Single and paired mutations in a small protein binder against a peptidase domain

The target is the C-terminal domain of a Peptidase M15A family protein, a family whose known members include enzymes that cut bacterial cell-wall peptides. Its sequence, or the part of it used here, is: MTVSTENFNVESDPKLACTCGKVLCDKRAVKQFFLDMLQLVRIDYGLPMIITSGGRCPYHKDELHRSEPADHQKQLGVDVKITGLVMAMKLMAIGAKYGFNAFGINLKAGFIHMGYRPEIGNKIAAWVY

The site is a fairly greasy patch. One side is a target helix offering Leu85, Val86, Met89, Met92, Ala93 and Ala96, with Lys97 at its end. The other is a target strand running from Ile124 to Val128. Loops carrying Ile82, Thr83, Leu107, Lys108 and Lys123 fill in around them.

The binder is a minibinder of 67 residues, and it begins as: QPEDLFAVGGDKEEFKKKLEKALKAKKKKLSPEQREIVEAFLKKDRVEFENREEVARFNEAMLILLQ

Structure prediction before any mutation:
Amino acid sequence: MTVSTENFNVESDPKLACTCGKVLCDKRAVKQFFLDMLQLVRIDYGLPMIITSGGRCPYHKDELHRSEPADHQKQLGVDVKITGLVMAMKLMAIGAKYGFNAFGINLKAGFIHMGYRPEIGNKIAAWVY
Amino acid sequence: QPEDLFAVGGDKEEFKKKLEKALKAKKKKLSPEQREIVEAFLKKDRVEFENREEVARFNEAMLILLQ
């Protein structure tokens, strides 16, 4: 099943799904409703958003250390390319407006993680890697 | 880039030093609440906000500091 919105789909943004290449990879993509939330952010932000990671299978190298599935494995997280902290701050504010509540900023690698964690209610977590 | 003193490619400790210096220089432009949030962030590398209004206050503070 393919997920898509006006500005995001697996054909144009292949990293919405797991691209780790492992034999057992299920190629899971972000959930459709999560992508709908991201589409609202895209409209409000008004500029292209480049997806550098989305769904991740349990065998993805960056998931092997986890005792429990986190945002990417739950299909409720994306990493978006940033040019710097100003862009990250804008995406965090807009993301929070539309229900995202987990934000991780990696200035070295150049991305912001945007996640949805329904279990924390109205609270919002932000961190720097 | 003129819009971002904290561009991609820096490490976390360099980022924190730049942010701490900016905070000292621009402290009077922030509310007490904003100063507290940024100081907590500098100590812990993370913040938990109670709501999106606090996110907006934090982001406003960060944008002031990033000028």

Its first loop lies along target residues Leu85 and Leu107. Its short strand, around Val47 and Phe49, pairs backbone to backbone with the target strand, and its last helix lies against the target helix. Nothing described here has been made or tested in a laboratory: the structures are computed, and every statement about binding is a prediction. We take one mutant at a time and compare it with the parent sequence, meaning the best design so far. Try to answer each question before reading on.

1. In which direction does L65V shift affinity for the target? Neither, by prediction; affinity likely stays about where it is, and the parent sequence is kept. Leu65 sits in the binder's last helix but has no steady contact with the target, and Val65 has none either. The exchange trades one greasy side chain for a slightly smaller one away from the interface, which probably explains the quiet result. Small gains appear elsewhere: the binder's Val8 forms a backbone hydrogen bond with target Thr83, and its Leu63 reaches target Met89.

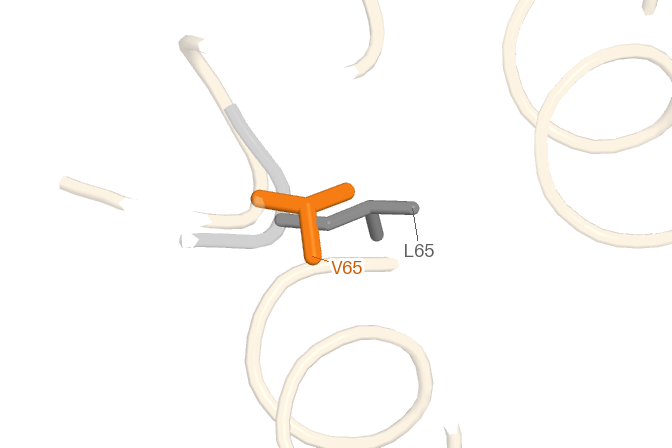
The L65V mutation, with the old side chain in gray and the new one in orange; target residues, blue in these close-ups, are all too far away to be drawn. Dashes in these pictures mark polar contacts in a single prediction; the text counts only contacts that most of the models share.

2. Should we expect E48D to boost binding? No, expect a steep decline; the parent sequence stays. Glu48 lies on the binder's strand, against target Lys123, a sensible place for a negative charge. Asp48 keeps that charge on a shorter side chain, so charge alone cannot be the issue, and the lost length may matter. Caution is needed, because the model does not settle on a trustworthy arrangement for this mutant, and its new contacts cannot be read.

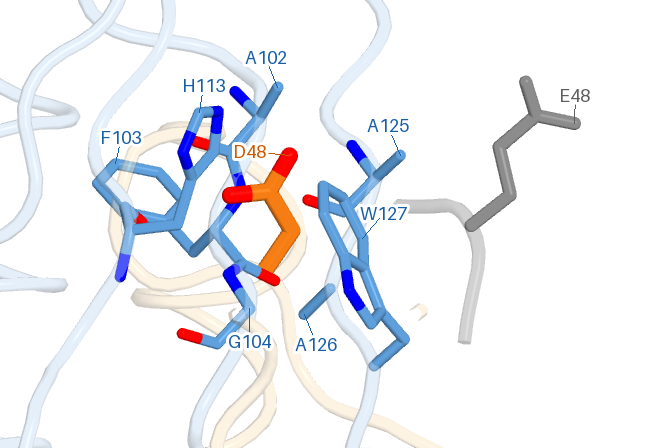
The E48D mutation, with the mutant laid onto the earlier design's pose, near target residues Ala125, Ala126 and Trp127.

3. Is complex formation with the target favoured or disfavoured by D45G + R52A? Favoured, the prediction says, and this double mutant becomes the parent sequence. Residue 45 precedes the binder's strand, and its backbone hydrogen bond with target Val128 survives the change to glycine. In the last helix, the side chain of Arg52 bonds to the backbone of target Lys97; Ala52 gives that up and rests on target Ala96 instead, while the binder's Asn59 gains contact with target Ala93. Removing a positive charge from beside a lysine may help, but the two mutations arrive together and neither can claim the gain.

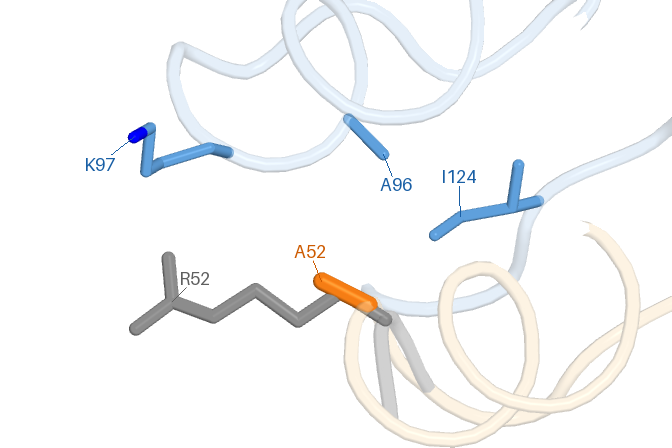
The R52A mutation, near target residues Ala96, Lys97 and Ile124.

4. How would we characterise the impact of L63R on the bound state? It is predicted to be destabilised, so the parent sequence stands. Leu63, in the last helix, nestles against target Val86 and Met89. Arg63 keeps no steady contact with the target. A charged side chain is poorly suited to greasy neighbours, which is the likely reason. The binder's Phe58 picks up target Met89, but Asn59 loses Ala93.

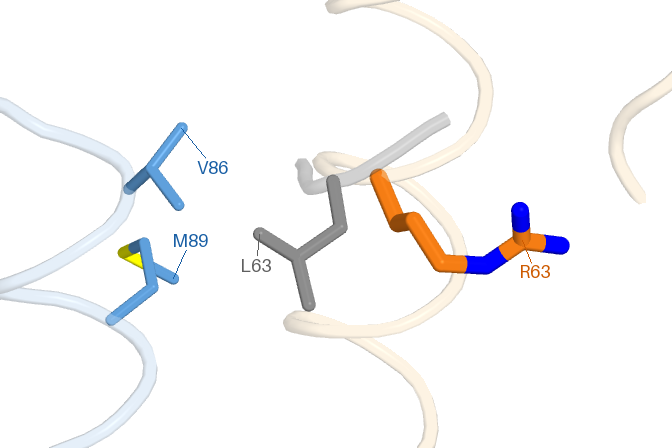
The L63R mutation, near target residues Val86 and Met89.

5. In which direction does D4P shift affinity? Downward; affinity likely drops, and the mutant is set aside. Asp4 belongs to the binder's first loop, where its side chain hydrogen-bonds to the backbone of target Leu85. Pro4 has no polar side chain to do this and makes no steady contact of its own. The lost bond may contribute, and so may proline's stiffness, which can disturb a loop that has to follow the target.

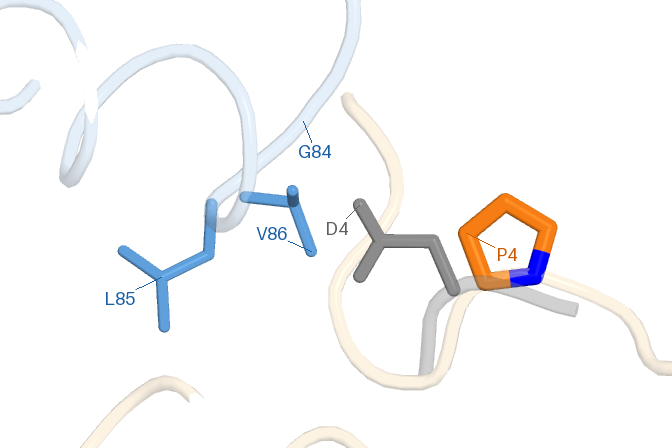
The D4P mutation, near target residues Gly84, Leu85 and Val86.

6. Should we expect A52F to boost binding? No, a decline is predicted, and Ala52 remains in the parent sequence. This may surprise, because Phe52 touches more of the target than Ala52 does: it keeps Ala96 and adds Lys97. The contact list does not explain the loss. One plausible reading is size, with a large ring crowding a spot that alanine fills comfortably.

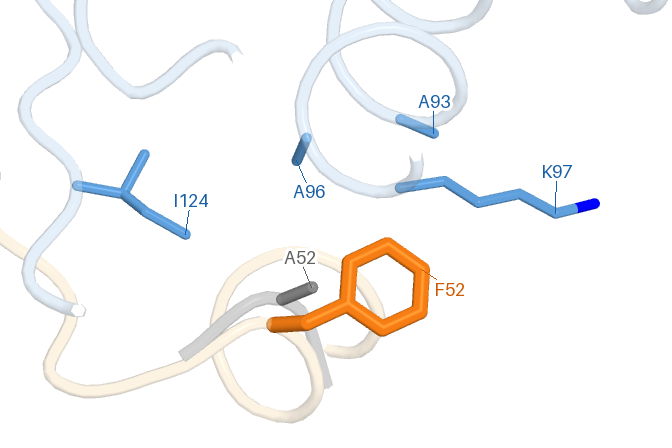
The A52F mutation, near target residues Ala93, Ala96, Lys97 and Ile124.

7. Is complex formation favoured or disfavoured by L63K? Disfavoured, by prediction, and the parent sequence is unchanged. As with arginine here, the contacts of Leu63 with target Val86 and Met89 disappear, and Lys63 finds no steady partner. Phe58 of the binder again gains Met89, without rescuing the mutant. Two different positive side chains fare badly at this position, which supports the inference that it wants a greasy residue.

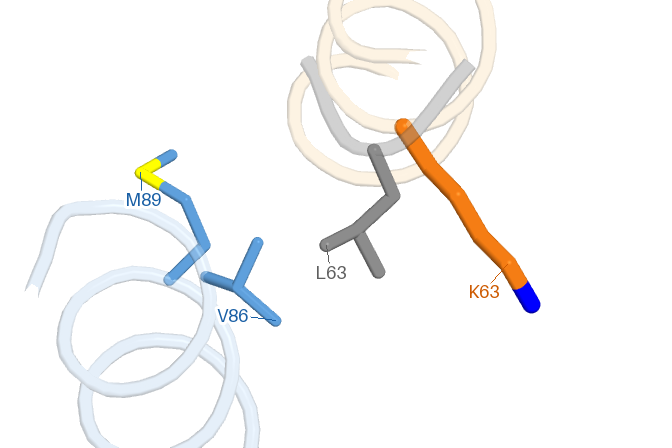
The L63K mutation, near target residues Val86 and Met89.

8. How would we characterise the impact of V8W on the bound state? Strongly destabilised, the model suggests, so Val8 stays. In the first loop, Val8 sits snugly among target Ile82, Thr83 and Gly110. Trp8 loses all three and only grazes Leu107. The disturbance spreads: the binder's Phe15 leaves target Val128, and its Leu66 leaves Val86. Tryptophan is probably too bulky for a place that suits a compact side chain.

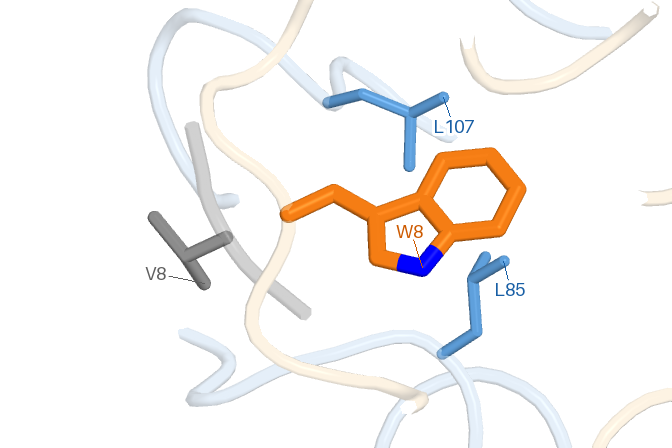
The V8W mutation, with the old binder laid onto the new pose, near target residues Leu85 and Leu107.

9. In which direction does V47A + A52G shift affinity? Downward, by prediction, and neither mutation is carried forward. On the binder's strand, residue 47 keeps its backbone hydrogen bond with target Ala126. In the helix, Gly52 loses Ala96 and is left with only a faint touch on Ile124, while the binder's Phe41 lets go of target Trp127. Both mutations trim greasy surface, which may weaken the fit, but the pair cannot tell us which one matters more.

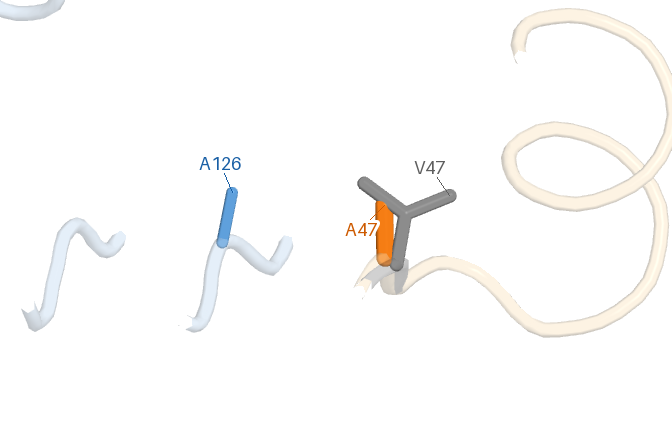
The V47A mutation, near target residue Ala126.

10. Should we expect N51L to boost binding? No, a large decline is predicted, and Asn51 is retained. Asn51 lies in the loop between the binder's strand and its last helix, and makes only slight contact with target Asn122 and Ile124. Leu51 keeps just a brush with Ile124. Nearby, Glu50 gains target Lys123 while Ala52 loses Ala96. These shifts look too small to account for so large a drop, so the cause remains open.

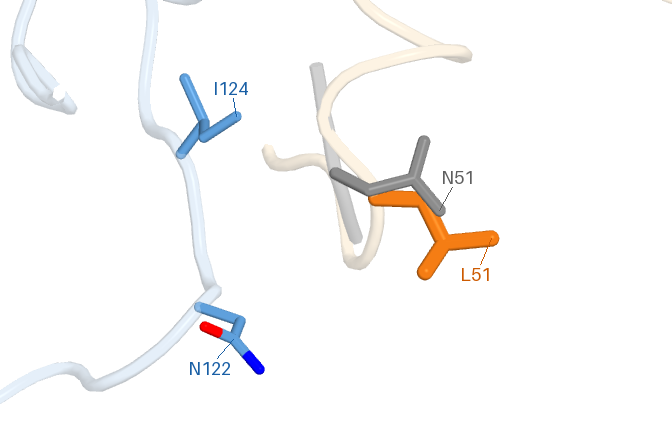
The N51L mutation, near target residues Asn122 and Ile124.

11. Is complex formation favoured or disfavoured by D4A + N59D? Neither; it is predicted to be about as likely as before, and the parent sequence holds. Ala4 loses the side-chain hydrogen bond to the backbone of target Leu85. At position 59, in the last helix, the asparagine's bond to the backbone of target Met89 gives way to an aspartate's bond to the backbone of Ala93, with Met89 still in contact. One change may offset the other, or neither may matter much. At the least, losing Asp4's bond is not always costly.

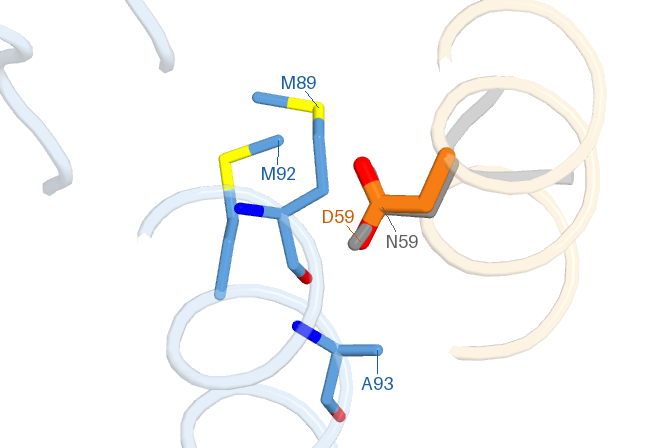
The N59D mutation, near target residues Met89, Met92 and Ala93.

12. How would we characterise the impact of F41W on the bound state? Destabilised, by prediction, so Phe41 stays. Phe41, in the binder's second helix, rests on target Trp127 and Val128. Trp41 keeps Val128 but exchanges Trp127 for Ile105. Meanwhile the binder's Arg46 comes close to target Arg117, and two positive charges repel. That repulsion may add to the cost of the larger ring.

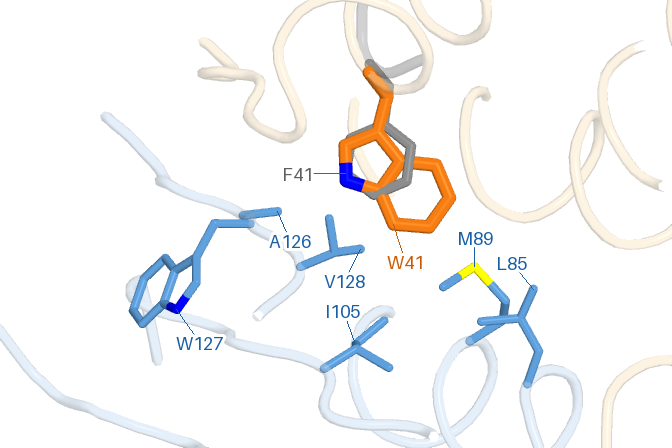
The F41W mutation, near target residues Ile105, Trp127 and Val128.

13. In which direction does D4H + V55G shift affinity? Sharply downward, the prediction says, and the parent sequence remains. His4 does not keep Asp4's bond to the backbone of Leu85. In the last helix, Val55 touches target Met92, Ala96 and Ile124, and Gly55 holds none of them. The binder's Ala52 and Leu63 also lose Ala96 and Val86. The missing greasy side chain at 55 is a likely contributor, though the two mutations are not separated.

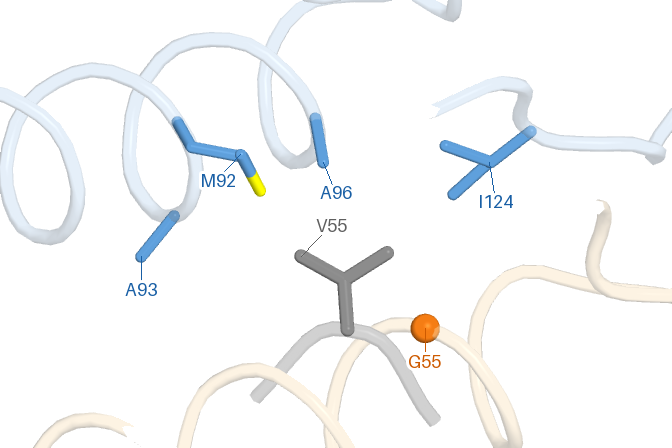
The V55G mutation, near target residues Met92, Ala93, Ala96 and Ile124.

14. Should we expect E48Y to boost binding? No, expect a decline; Glu48 is kept. In the current parent sequence, Glu48 only skims target Lys123 and Ile124. Tyr48 makes a firmer contact, with Ala125, yet is still predicted to bind less well. Giving up a negative charge near a lysine may be part of the reason. In the last helix, Phe58 gains target Met89 and Asn59 loses Ala93.

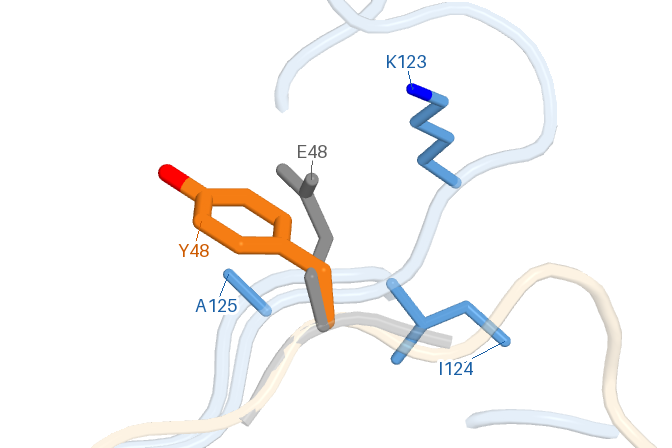
The E48Y mutation, near target residues Lys123, Ile124 and Ala125.

15. Is complex formation favoured or disfavoured by F49I? Disfavoured, by prediction, so Phe49 stays. Residue 49 lies on the binder's strand, and its backbone hydrogen bond with target Ile124 is intact in the mutant. What goes is the side chain's packing against that same Ile124, probably because isoleucine is smaller and lacks the flat ring. Elsewhere, the binder's Glu3 gains Val86 and its Glu48 forms a salt bridge with Lys123, but these gains do not appear to compensate.

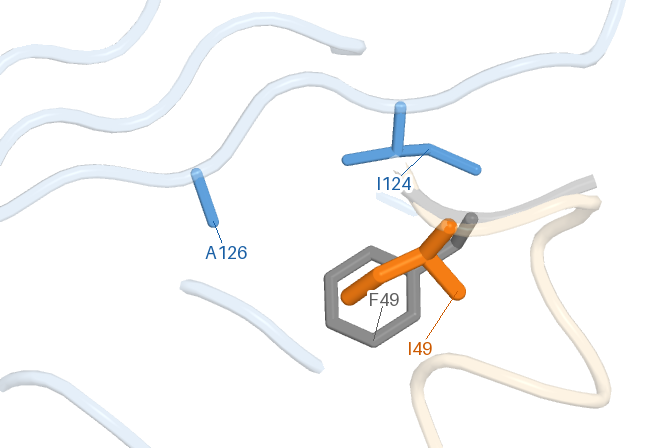
The F49I mutation, near target residues Ile124 and Ala126.

16. How would we characterise the impact of K12N + V47W on the bound state? Heavily destabilised, the model predicts, and neither mutation is kept. In the first helix, Lys12 leaves target Val128, and Asn12 hydrogen-bonds to the backbone of Tyr129 instead. Trp47 preserves the strand's backbone bond with Ala126. Yet Gly10, Phe15 and Phe41 of the binder lose Lys108, Val128 and Trp127 respectively. A bulky tryptophan on the strand may disturb the fit, but the pair leaves that unproven.

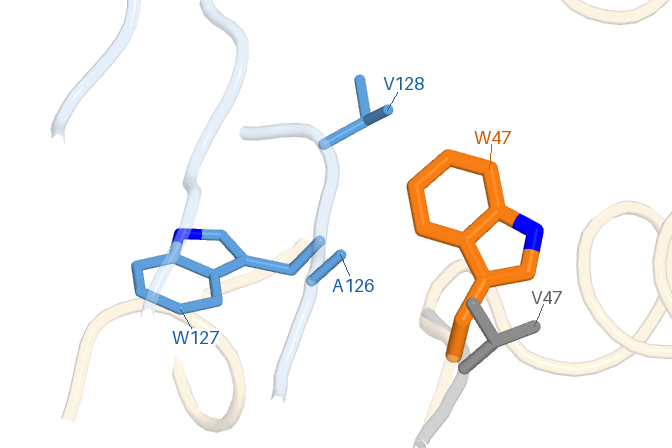
The V47W mutation, near target residues Ala126, Trp127 and Val128.

17. In which direction does N59V shift affinity? Upward; affinity likely rises, and Val59 enters the parent sequence. The mutation gives up the side-chain hydrogen bond to the backbone of target Met89, but still rests on Met89 and Ala93. A greasy side chain probably suits these greasy neighbours better than a polar one. Phe58 also gains Met89. Curiously, Gly10, Phe15 and Phe41 lose the same three contacts as in the previous mutant, so those losses alone do not decide the outcome.

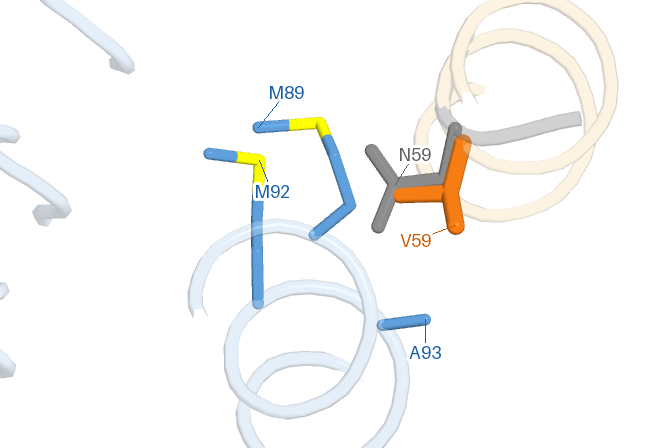
The N59V mutation, near target residues Met89, Met92 and Ala93.

18. Should we expect L66I to boost binding? Yes, a boost is likely, and Ile66 joins the parent sequence. Near the end of the last helix, Leu66 and Ile66 touch the same target residues, Leu85 and Val86, so the local contacts explain nothing. Farther away, the binder's Gly10, Phe15 and Phe41 recover Lys108, Val128 and Trp127. That recovery may help, but since the parent sequence improved while losing those contacts, it is weak evidence.

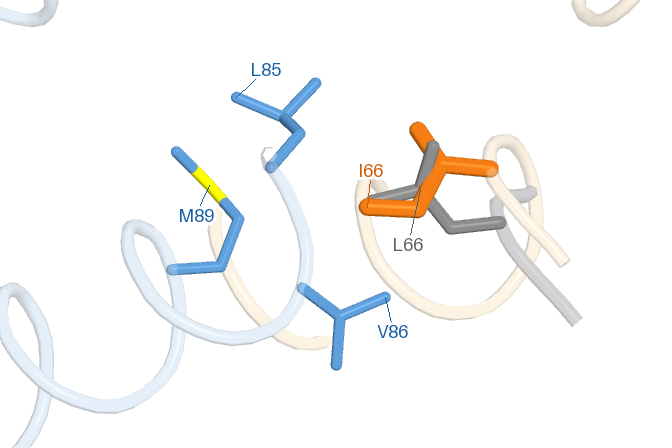
The L66I mutation, near target residues Leu85, Val86 and Met89.

19. Is complex formation favoured or disfavoured by F6I? Neither; it is predicted to be essentially unaffected, and Phe6 is kept. This first-loop residue holds its backbone hydrogen bond with target Leu85 in both versions. Ile6 still packs against Leu85 and adds Leu107. Both side chains are greasy, which probably explains why the exchange is tolerated.

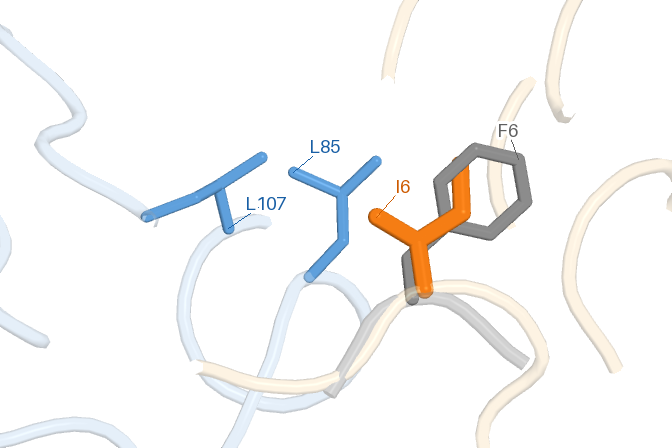
The F6I mutation, near target residues Leu85 and Leu107.

That was the last mutant, so the parent sequence now stands as the best design. It combines D45G, R52A, N59V and L66I, and is predicted to bind far better than the starting design: QPEDLFAVGGDKEEFKKKLEKALKAKKKKLSPEQREIVEAFLKKGRVEFENAEEVARFVEAMLILIQ

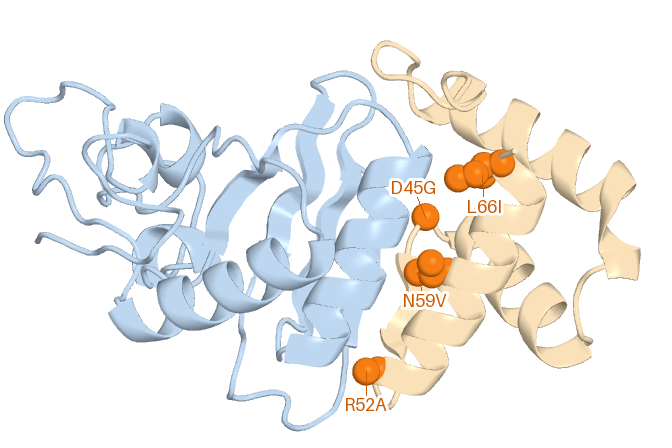
The whole final complex, with the target in pale blue, the binder in pale orange, and the side chains that differ from the starting design as orange spheres.

What, then, does this target want from a binder? The predictions favor a strand whose backbone pairs with target Ile124, Ala126 and Val128, through binder positions 49, 47 and 45. Position 49 does better with phenylalanine than with isoleucine, and position 41 better with phenylalanine than with tryptophan. Glutamate is the best choice seen at 48, near Lys123, and asparagine at 51, though the reason for the latter is unclear.

Along the last helix, the predictions favor greasy side chains facing the target's own helix: valine at 59, leucine at 63, isoleucine at 66 and, less certainly, valine at 55. Position 52 seems to want something small, with alanine ahead of phenylalanine; the cases for alanine over arginine or glycine rest on paired mutations. In the first loop, position 8 wants a compact valine, while position 6 accepts either phenylalanine or isoleucine.

What should be avoided? Positive charge at 63, tryptophan at 8 and proline at 4 all look unfavorable. Asp4's hydrogen bond is worth keeping, but its value is uncertain. The broader lesson is that more contact does not always mean better predicted binding: the size and character of a side chain must also suit its neighbours.